Researcher: The target is a DUF2604 domain-containing protein from the Terrabacteria group: MSNQKETITIVVNGRPVEVDANSNAPLKSLIGRALEESGNAGQPKENWELRDAKGDLLDLDRKISDFGFGVGITLFLNLKAGVGGNS

The starting nanobody, numbered sequentially along its chain, is: QVQLVESVGGLVQPGDSLRLSCAASGPTLGIQVDAWFRQVPGKEREFVSHITSDDWTFYADSVEGRFTISRDSAKRTVYLQMNTLAPEDTAAYYCAAYEIEERGRGYILTSISWGQGTLVTVSS

The two are predicted to dock like this:
């Protein structure tokens, strides 16, 4: 049985990055890596939301494999409204 | 591939407002995700805003509260309303269209189309 990592595209504030994912890990495991890969590590992970292309909020505690994503899936990671560090 | 054309930008004074538009032509997709970026010469393009297929909107910290992205799907046009402009907003503004395909229970980004850019200058 193959244990190949899956690659997921995460669009972080409009900028796509690719993240290797363990499909048995919770969805939230993708956030830190995506923020690092996109140069957005300055904001805490809890300030971000993960959504699909339609804009539906995804449950970060669900296992990645439980979503039934296809190969090459794309998700969107955005800073929550009103939680930025500077006004 | 989708083709994008931005409106003419302009020279404005601090505190002014300006609305940019971005008209799309070519193939239509069922999932529409659009964005605005900007670029100061010699620097990388910087995220400004994007809008999802279901009209959720997101903004960079530097523009939140001042800029508003919106879309008129019938005209295939995306807008950026820029209020309370300041000299630091001076940049070439680019629209982007994310080409998304629905596959099974998810969505796949296949390409990004970019406009040619339009210059907005806010005098100091």
């Amino acid at each position: 049985m193959s244990n190949q990592k899956e690659t997921i595209t995460i669009v972080v504030n409009g900028r796509p990055v690719e993240v290797d994912a363990n499909s048995n890990a919770p969805l939230k495991s993708l956030i830190g890596r995506a923020l690092e890969e996109s140069g957005n590590a300055g904001q805490p992970k809890e300030n971000w939301e993960l959504r699909d292309a339609k804009g539906d909020l995804l449950d970060l505690d669900r296992k990645i494999s439980d979503f039934g994503f296809g190969v090459g899936i794309t998700l969107f990671l955005n800073l929550k409204a009103g939680v930025g560090g500077n006004s | 591939q989708v083709q994008l054309v931005e409106s003419v930008g302009g020279l404005v004074q601090p505190g002014d407002s300006l609305r940019l538009s971005c008209a799309a032509s070519g193939p239509t997709l069922g999932i529409q995700v659009d964005a605005w970026f900007r670029q100061v010469p010699g620097k990388e393009r910087e995220f400004v805003s994007h809008i999802t297929s279901d009209d959720w909107t997101f903004y960079a910290d530097s523009v939140e509260g001042r800029f508003t992205i919106s879309r008129d799907s019938a005209k295939r046009t995306v807008y950026l309303q820029m209020n309370t402009l300041a000299p630091e907003d001076t940049a070439a503004y680019y629209c982007a269209a994310y080409e998304i395909e629905e596959r099974g229970r998810g969505y796949i980004l296949t390409s990004i189309s970019w406009g040619q850019g339009t210059l907005v200058t806010v005098s100091s």

Modeller: Every structure and outcome here is a computed prediction, untested by experiment.

Researcher: What does T52->H + F58->M + Y98->R do?

Modeller: Computed binding goes down sharply, with no reliable pose. In the parent sequence, CDR2's T52 hydrogen-bonds to the target's K54 backbone, F58 rests on target R51 and N78, and CDR3's Y98 hydrogen-bonds to the target's G14 backbone. Disturbing all these may be too much. The parent stays unless a candidate outranks it.

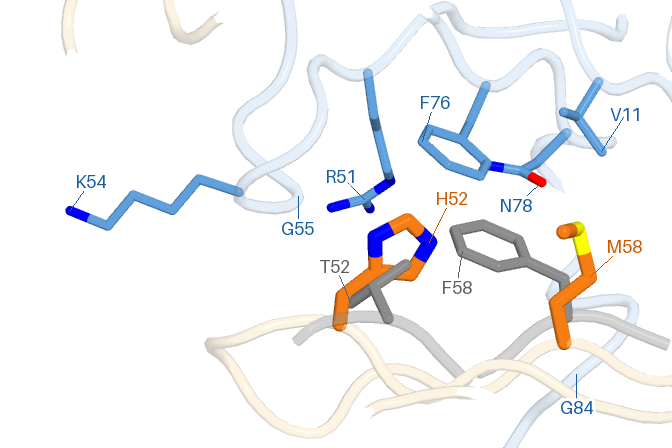
F58->M and T52->H near target R51, K54 and N78, with old side chains gray, new ones orange and target residues blue. These views use one predicted model apiece and draw its polar contacts as dashes; the text counts only contacts that most of the models share.

Researcher: And I100->F + L109->Q, in CDR3?

Modeller: Predicted affinity is lower, and the placement is uncertain. I100 sits against target A53 and F76, and L109 against target P16 and T74. Polar glutamine may cover that surface poorly, though either change could be responsible.

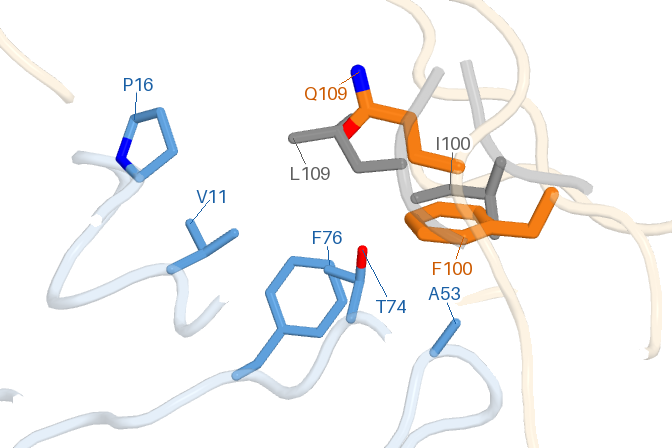
I100->F and L109->Q beside target P16, A53, T74 and F76.

Researcher: How does I31->Y + I112->L fare?

Modeller: It ranks lower. CDR1's I31 grazes target A53 and K54, while tyrosine finds no lasting contact. In CDR3, L112 only brushes target P16, where isoleucine packs, and the binder's L109 leaves that proline too. Thinner nonpolar packing may be the cost.

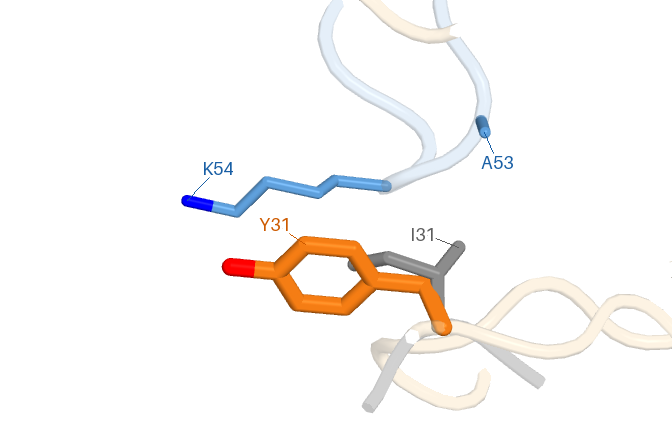
I31->Y near target A53 and K54.

Researcher: What about I100->Y + R105->Y?

Modeller: This candidate is expected to be a much weaker binder. The parent's I100 meets target A53 and F76, and R105 lies against target G68. The rings might crowd these sites, but no dependable pose shows it.

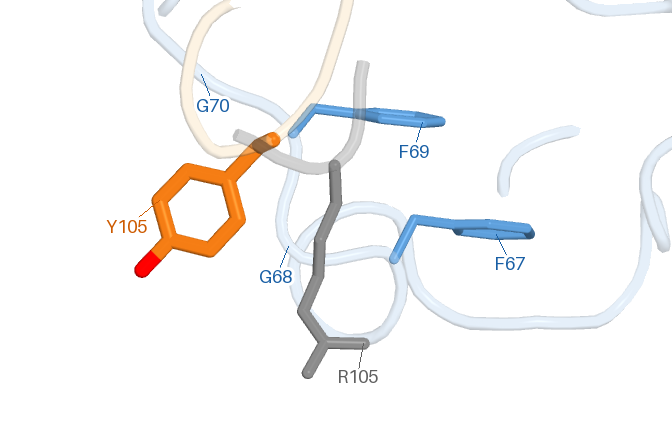
R105->Y laid onto the parent's pose, near target F67 to G70.

Researcher: And T52->W + W56->Y + I100->F?

Modeller: Predicted affinity is higher, and this becomes the parent sequence. W52 spreads across target A53, K54, G55 and F76 and hydrogen-bonds to the target's D52 backbone. Y56 keeps against target R51 and adds a hydrogen bond to target E49, while F100 extends its packing to target T74. Broader aromatic cover plausibly outweighs the hydrogen bonds lost by the binder's H50 and S53, though no change is tested alone.

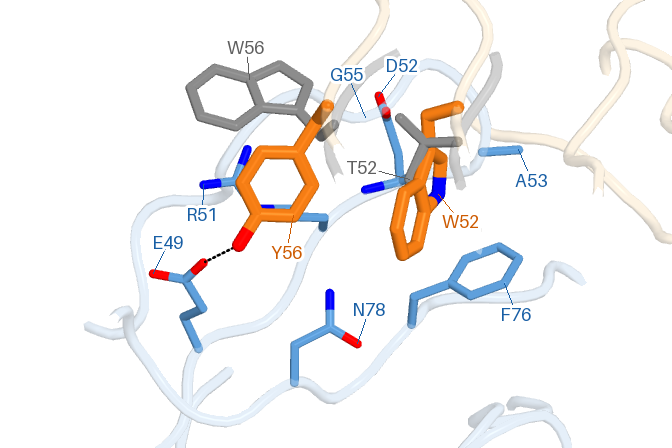
T52->W and W56->Y among target E49, R51, D52, A53 and F76.

Researcher: What happens with W52->I + D54->S + Y98->L?

Modeller: Computed binding falls steeply, leaving no trustworthy pose. Replacing D54 removes a negative charge near target D56. However, isoleucine lacks W52's broad ring, and leucine cannot make Y98's hydrogen bond to target G14, which may matter more.

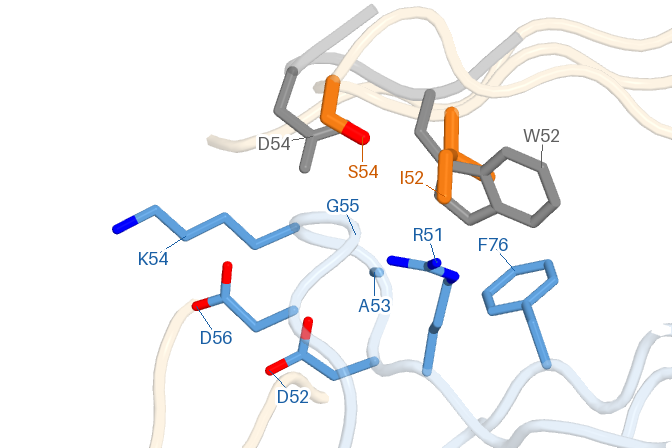
W52->I and D54->S beside target R51 to D56 and F76.

Researcher: How about V33->T + Y98->H + Y107->R?

Modeller: It ranks far lower and has no settled placement. CDR1's V33 packs against target A53 and F76, Y98 bonds to target G14, and CDR3's Y107 lies along target D52 to K54. More polar replacements may weaken the packing, and arginine could repel the target's lysine.

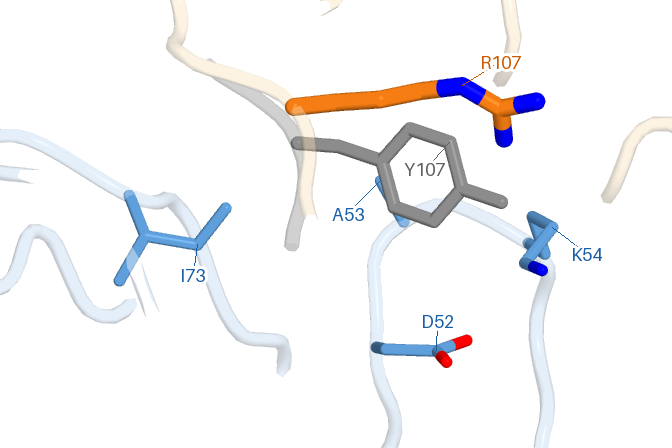
Y107->R near target D52, A53 and K54.

Researcher: And I31->S + R105->D?

Modeller: The pair is expected to reduce affinity. Small serine gives up I31's packing on target A53 and K54. D105 only skims target F67 and G68, losing the backbone hydrogen bond to the latter, and the binder's R103 loses its bond to target G70. That stretch of CDR3 appears to loosen.

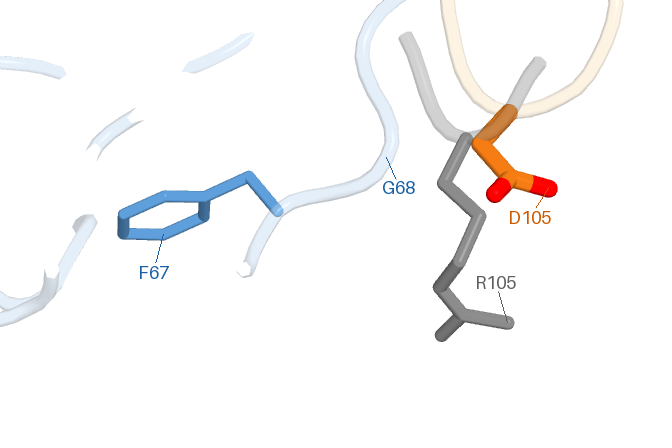
R105->D beside target F67 and G68.

Researcher: What does D54->H + L109->D give?

Modeller: Predicted affinity is much lower, without a credible pose. D54 rests on target G55, near the like charge of target D56, and L109 now hardly reaches target T74. Those modest contacts don't explain so large a drop.

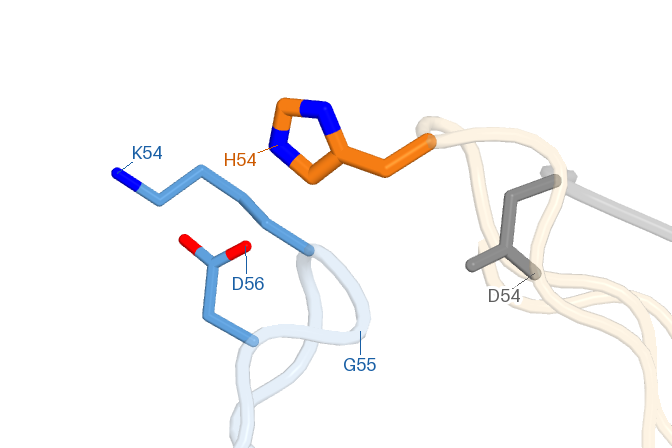
D54->H near target K54, G55 and D56.

Researcher: And S53->Q + F100->H + R103->L?

Modeller: Computed binding is about the same, so the parent stays. Q53 drops serine's hydrogen bond to the target's K54 backbone. H100 preserves the packing on target A53, T74 and F76, suggesting another flat ring can serve. L103 retains the bond to target G70, which uses only backbone atoms.

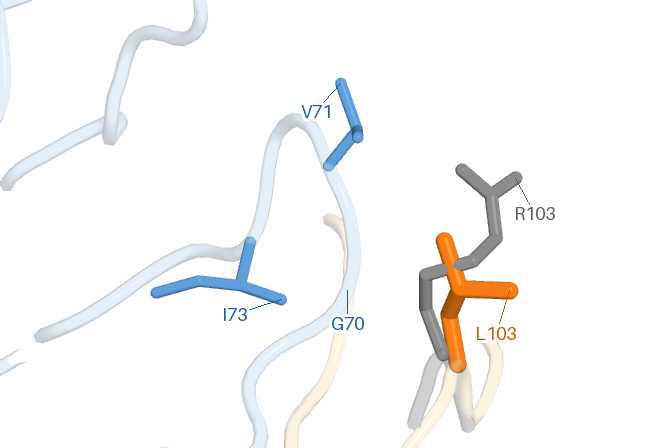
R103->L beside target G70, V71 and I73.

Researcher: What about Y98->W + R103->N?

Modeller: This is expected to be a stronger binder, and both changes carry forward. W98 trades the hydrogen bond to target G14 for packing on target V11, P16 and F76, a nonpolar patch suited to a large ring. N103 keeps the bond to target G70 and adds another to the target's V71 backbone. Either could drive the gain.

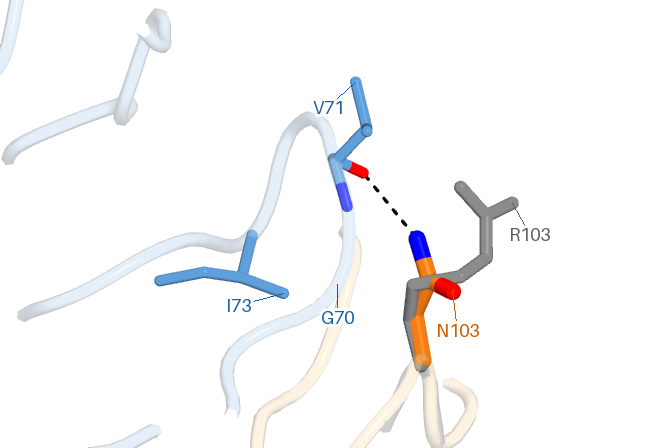
R103->N beside target G70, V71 and I73.

Researcher: How does I31->L + Y56->E + F58->Q rank?

Modeller: Far lower. L31 packs on target A53 and K54, and Q58 hydrogen-bonds to the target's L79 backbone. But E56 scarcely reaches target R51 and loses tyrosine's bond to target E49, whose charge it shares. Stripping these aromatic rings from CDR2 is the likely cost.

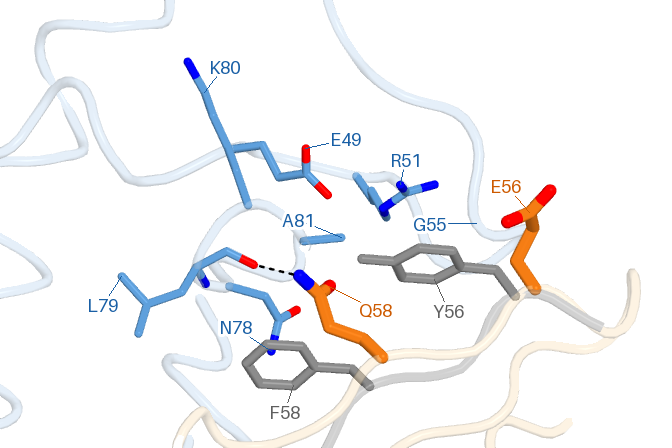
F58->Q and Y56->E near target E49, R51, N78 and L79.

Researcher: And I31->K + G106->L?

Modeller: Computed binding goes down a long way, and the pose is unresolved. Lysine puts a positive charge where I31 meets target K54. CDR3's G106 only grazes target F69 and I73, but leucine might crowd them or restrict the loop's bend.

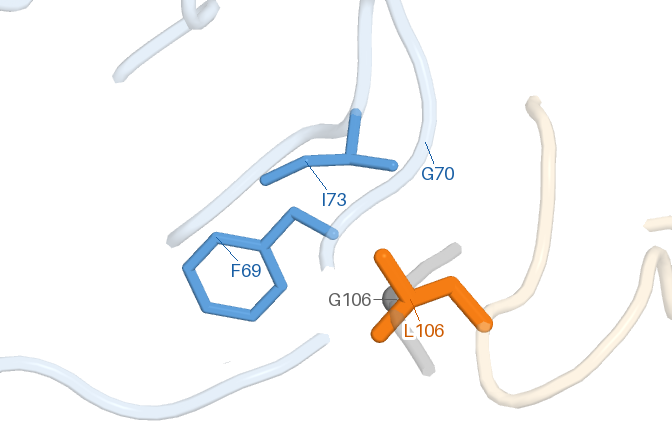
G106->L laid onto the parent's pose, near target F69, G70 and I73.

Researcher: What comes of L29->Y + R105->N?

Modeller: It is expected to enhance affinity and becomes the parent sequence. N105 keeps the backbone bond to target G68, adds a hydrogen bond to the target's F67 backbone, and removes a positive charge near target R62. That is a plausible explanation, although CDR1's position 29, with no stable contact before or after, could contribute indirectly.

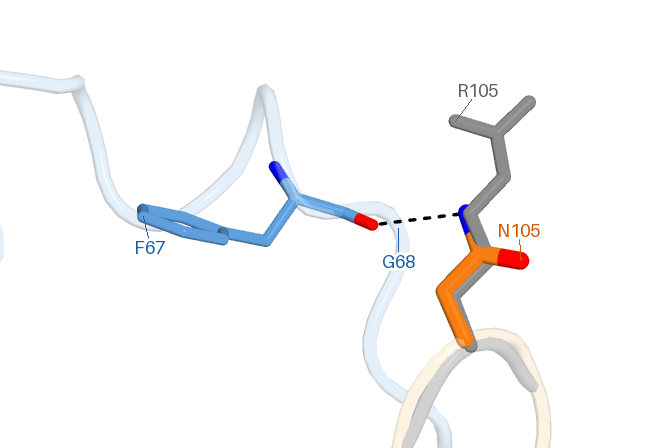
R105->N beside target F67 and G68.

Researcher: And N103->Q + Y107->H?

Modeller: Predicted affinity is lower. Q103 preserves the bonds to target G70 and V71 and also reaches target I73. H107 keeps the backbone bond to target T74 but no longer packs on target D52, so the smaller ring is the likelier cause.

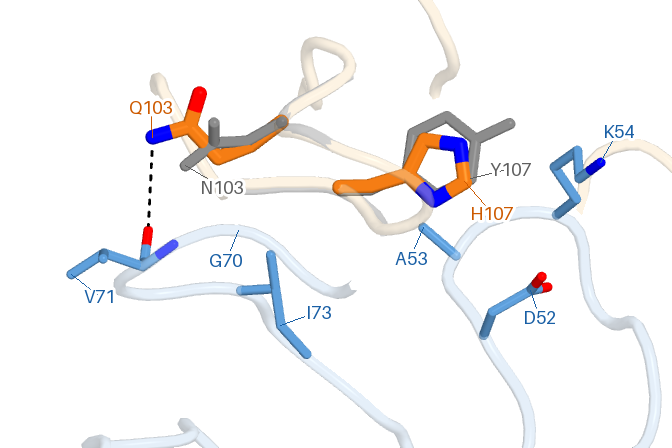
Y107->H and N103->Q near target D52, K54, G70 and V71.

Researcher: What about I31->K + F100->S?

Modeller: The candidate ranks much lower, with no convincing pose. Lysine again risks repelling target K54, and serine is probably too small to replace F100's cover of target A53, T74 and F76.

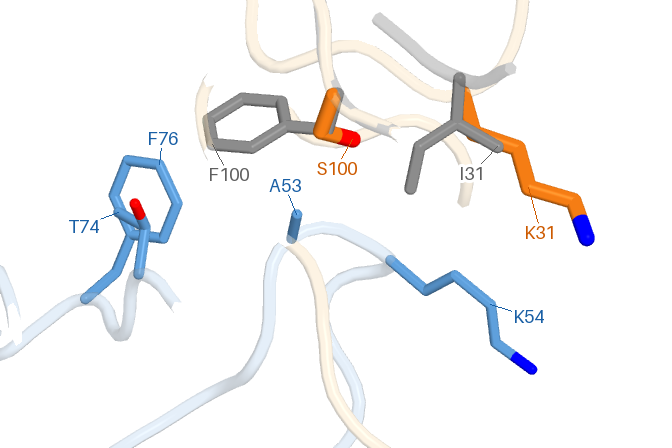
F100->S and I31->K near target A53, K54, T74 and F76.

Researcher: How does H50->L + S53->A + D54->V fare in CDR2?

Modeller: Computed binding goes down. L50 packs on target F76, which histidine only brushes, and position 53 stays marginal. V54 touches target K54 and G55 and sheds the charge near target D56. These apparent gains don't explain the result, though the binder's W98 does lose contact with target P16.

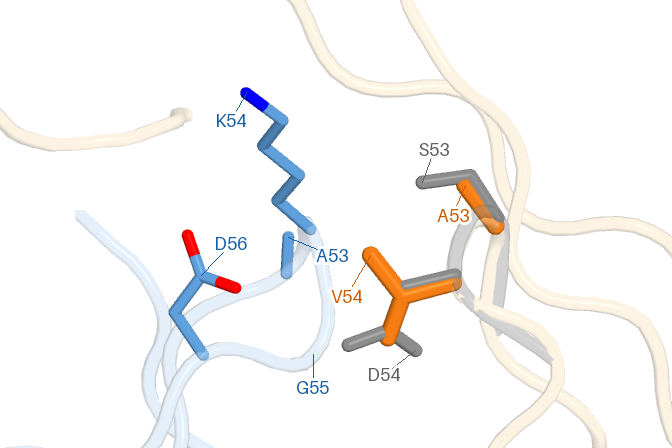
D54->V and S53->A beside target A53 to D56.

Researcher: And H50->N + F100->Q + Y107->L?

Modeller: Predicted affinity is far lower, and no firm placement emerges. H50 makes only glancing contact, but F100 and Y107 both press on the region around target A53. Losing both rings probably leaves it poorly covered.

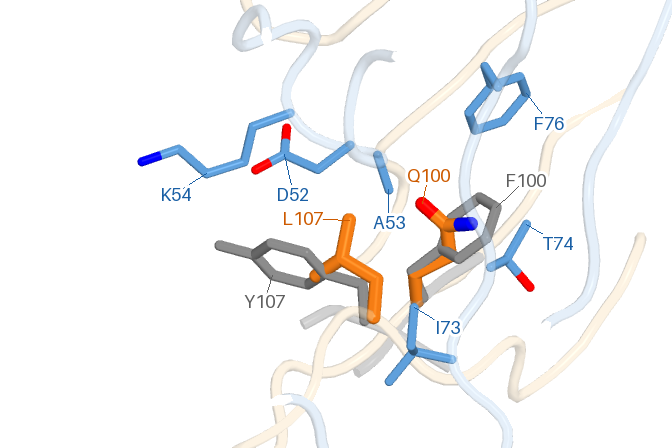
Y107->L and F100->Q laid onto the parent's pose, near target D52, A53, T74 and F76.

Researcher: Which design is best overall?

Modeller: The one carrying L29->Y + T52->W + W56->Y + Y98->W + I100->F + R103->N + R105->N. It ranks far above the start, with a confidently predicted interface: QVQLVESVGGLVQPGDSLRLSCAASGPTYGIQVDAWFRQVPGKEREFVSHIWSDDYTFYADSVEGRFTISRDSAKRTVYLQMNTLAPEDTAAYYCAAWEFEENGNGYILTSISWGQGTLVTVSS

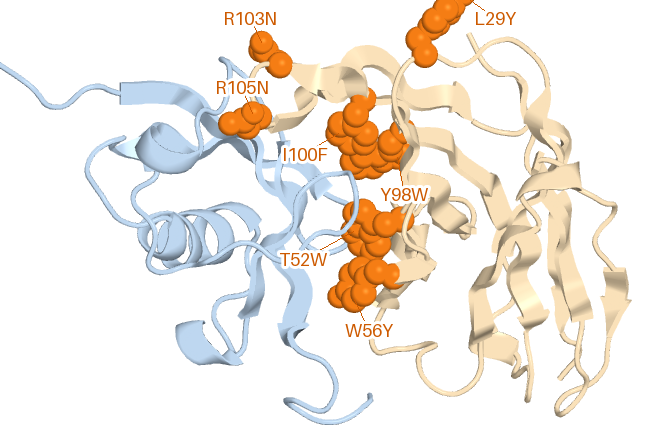
The final complex, with the target pale blue, the binder pale orange and side chains that differ from the start as orange spheres.

Researcher: What does this target want from a binder?

Modeller: The predictions favor broad aromatic cover around target A53 and F76, from the binder's W52, W98, F100 and Y107, supported by nonpolar I31 and V33. Histidine appears tolerated at 100. Rings at binder positions 56 and 58 suit target R51, N78 and L79. Asparagines at 103 and 105 offer neutral hydrogen bonding to the target's backbone between F67 and V71. In the framework, F37 and F47 rest on target G14, and E44 forms a salt bridge with target R15.

The predictions disfavor replacing those rings with small or flexible side chains, putting lysine at binder position 31 or acids at 56 and 105, and enlarging G106. Every candidate combines changes, so each single-position preference remains an inference.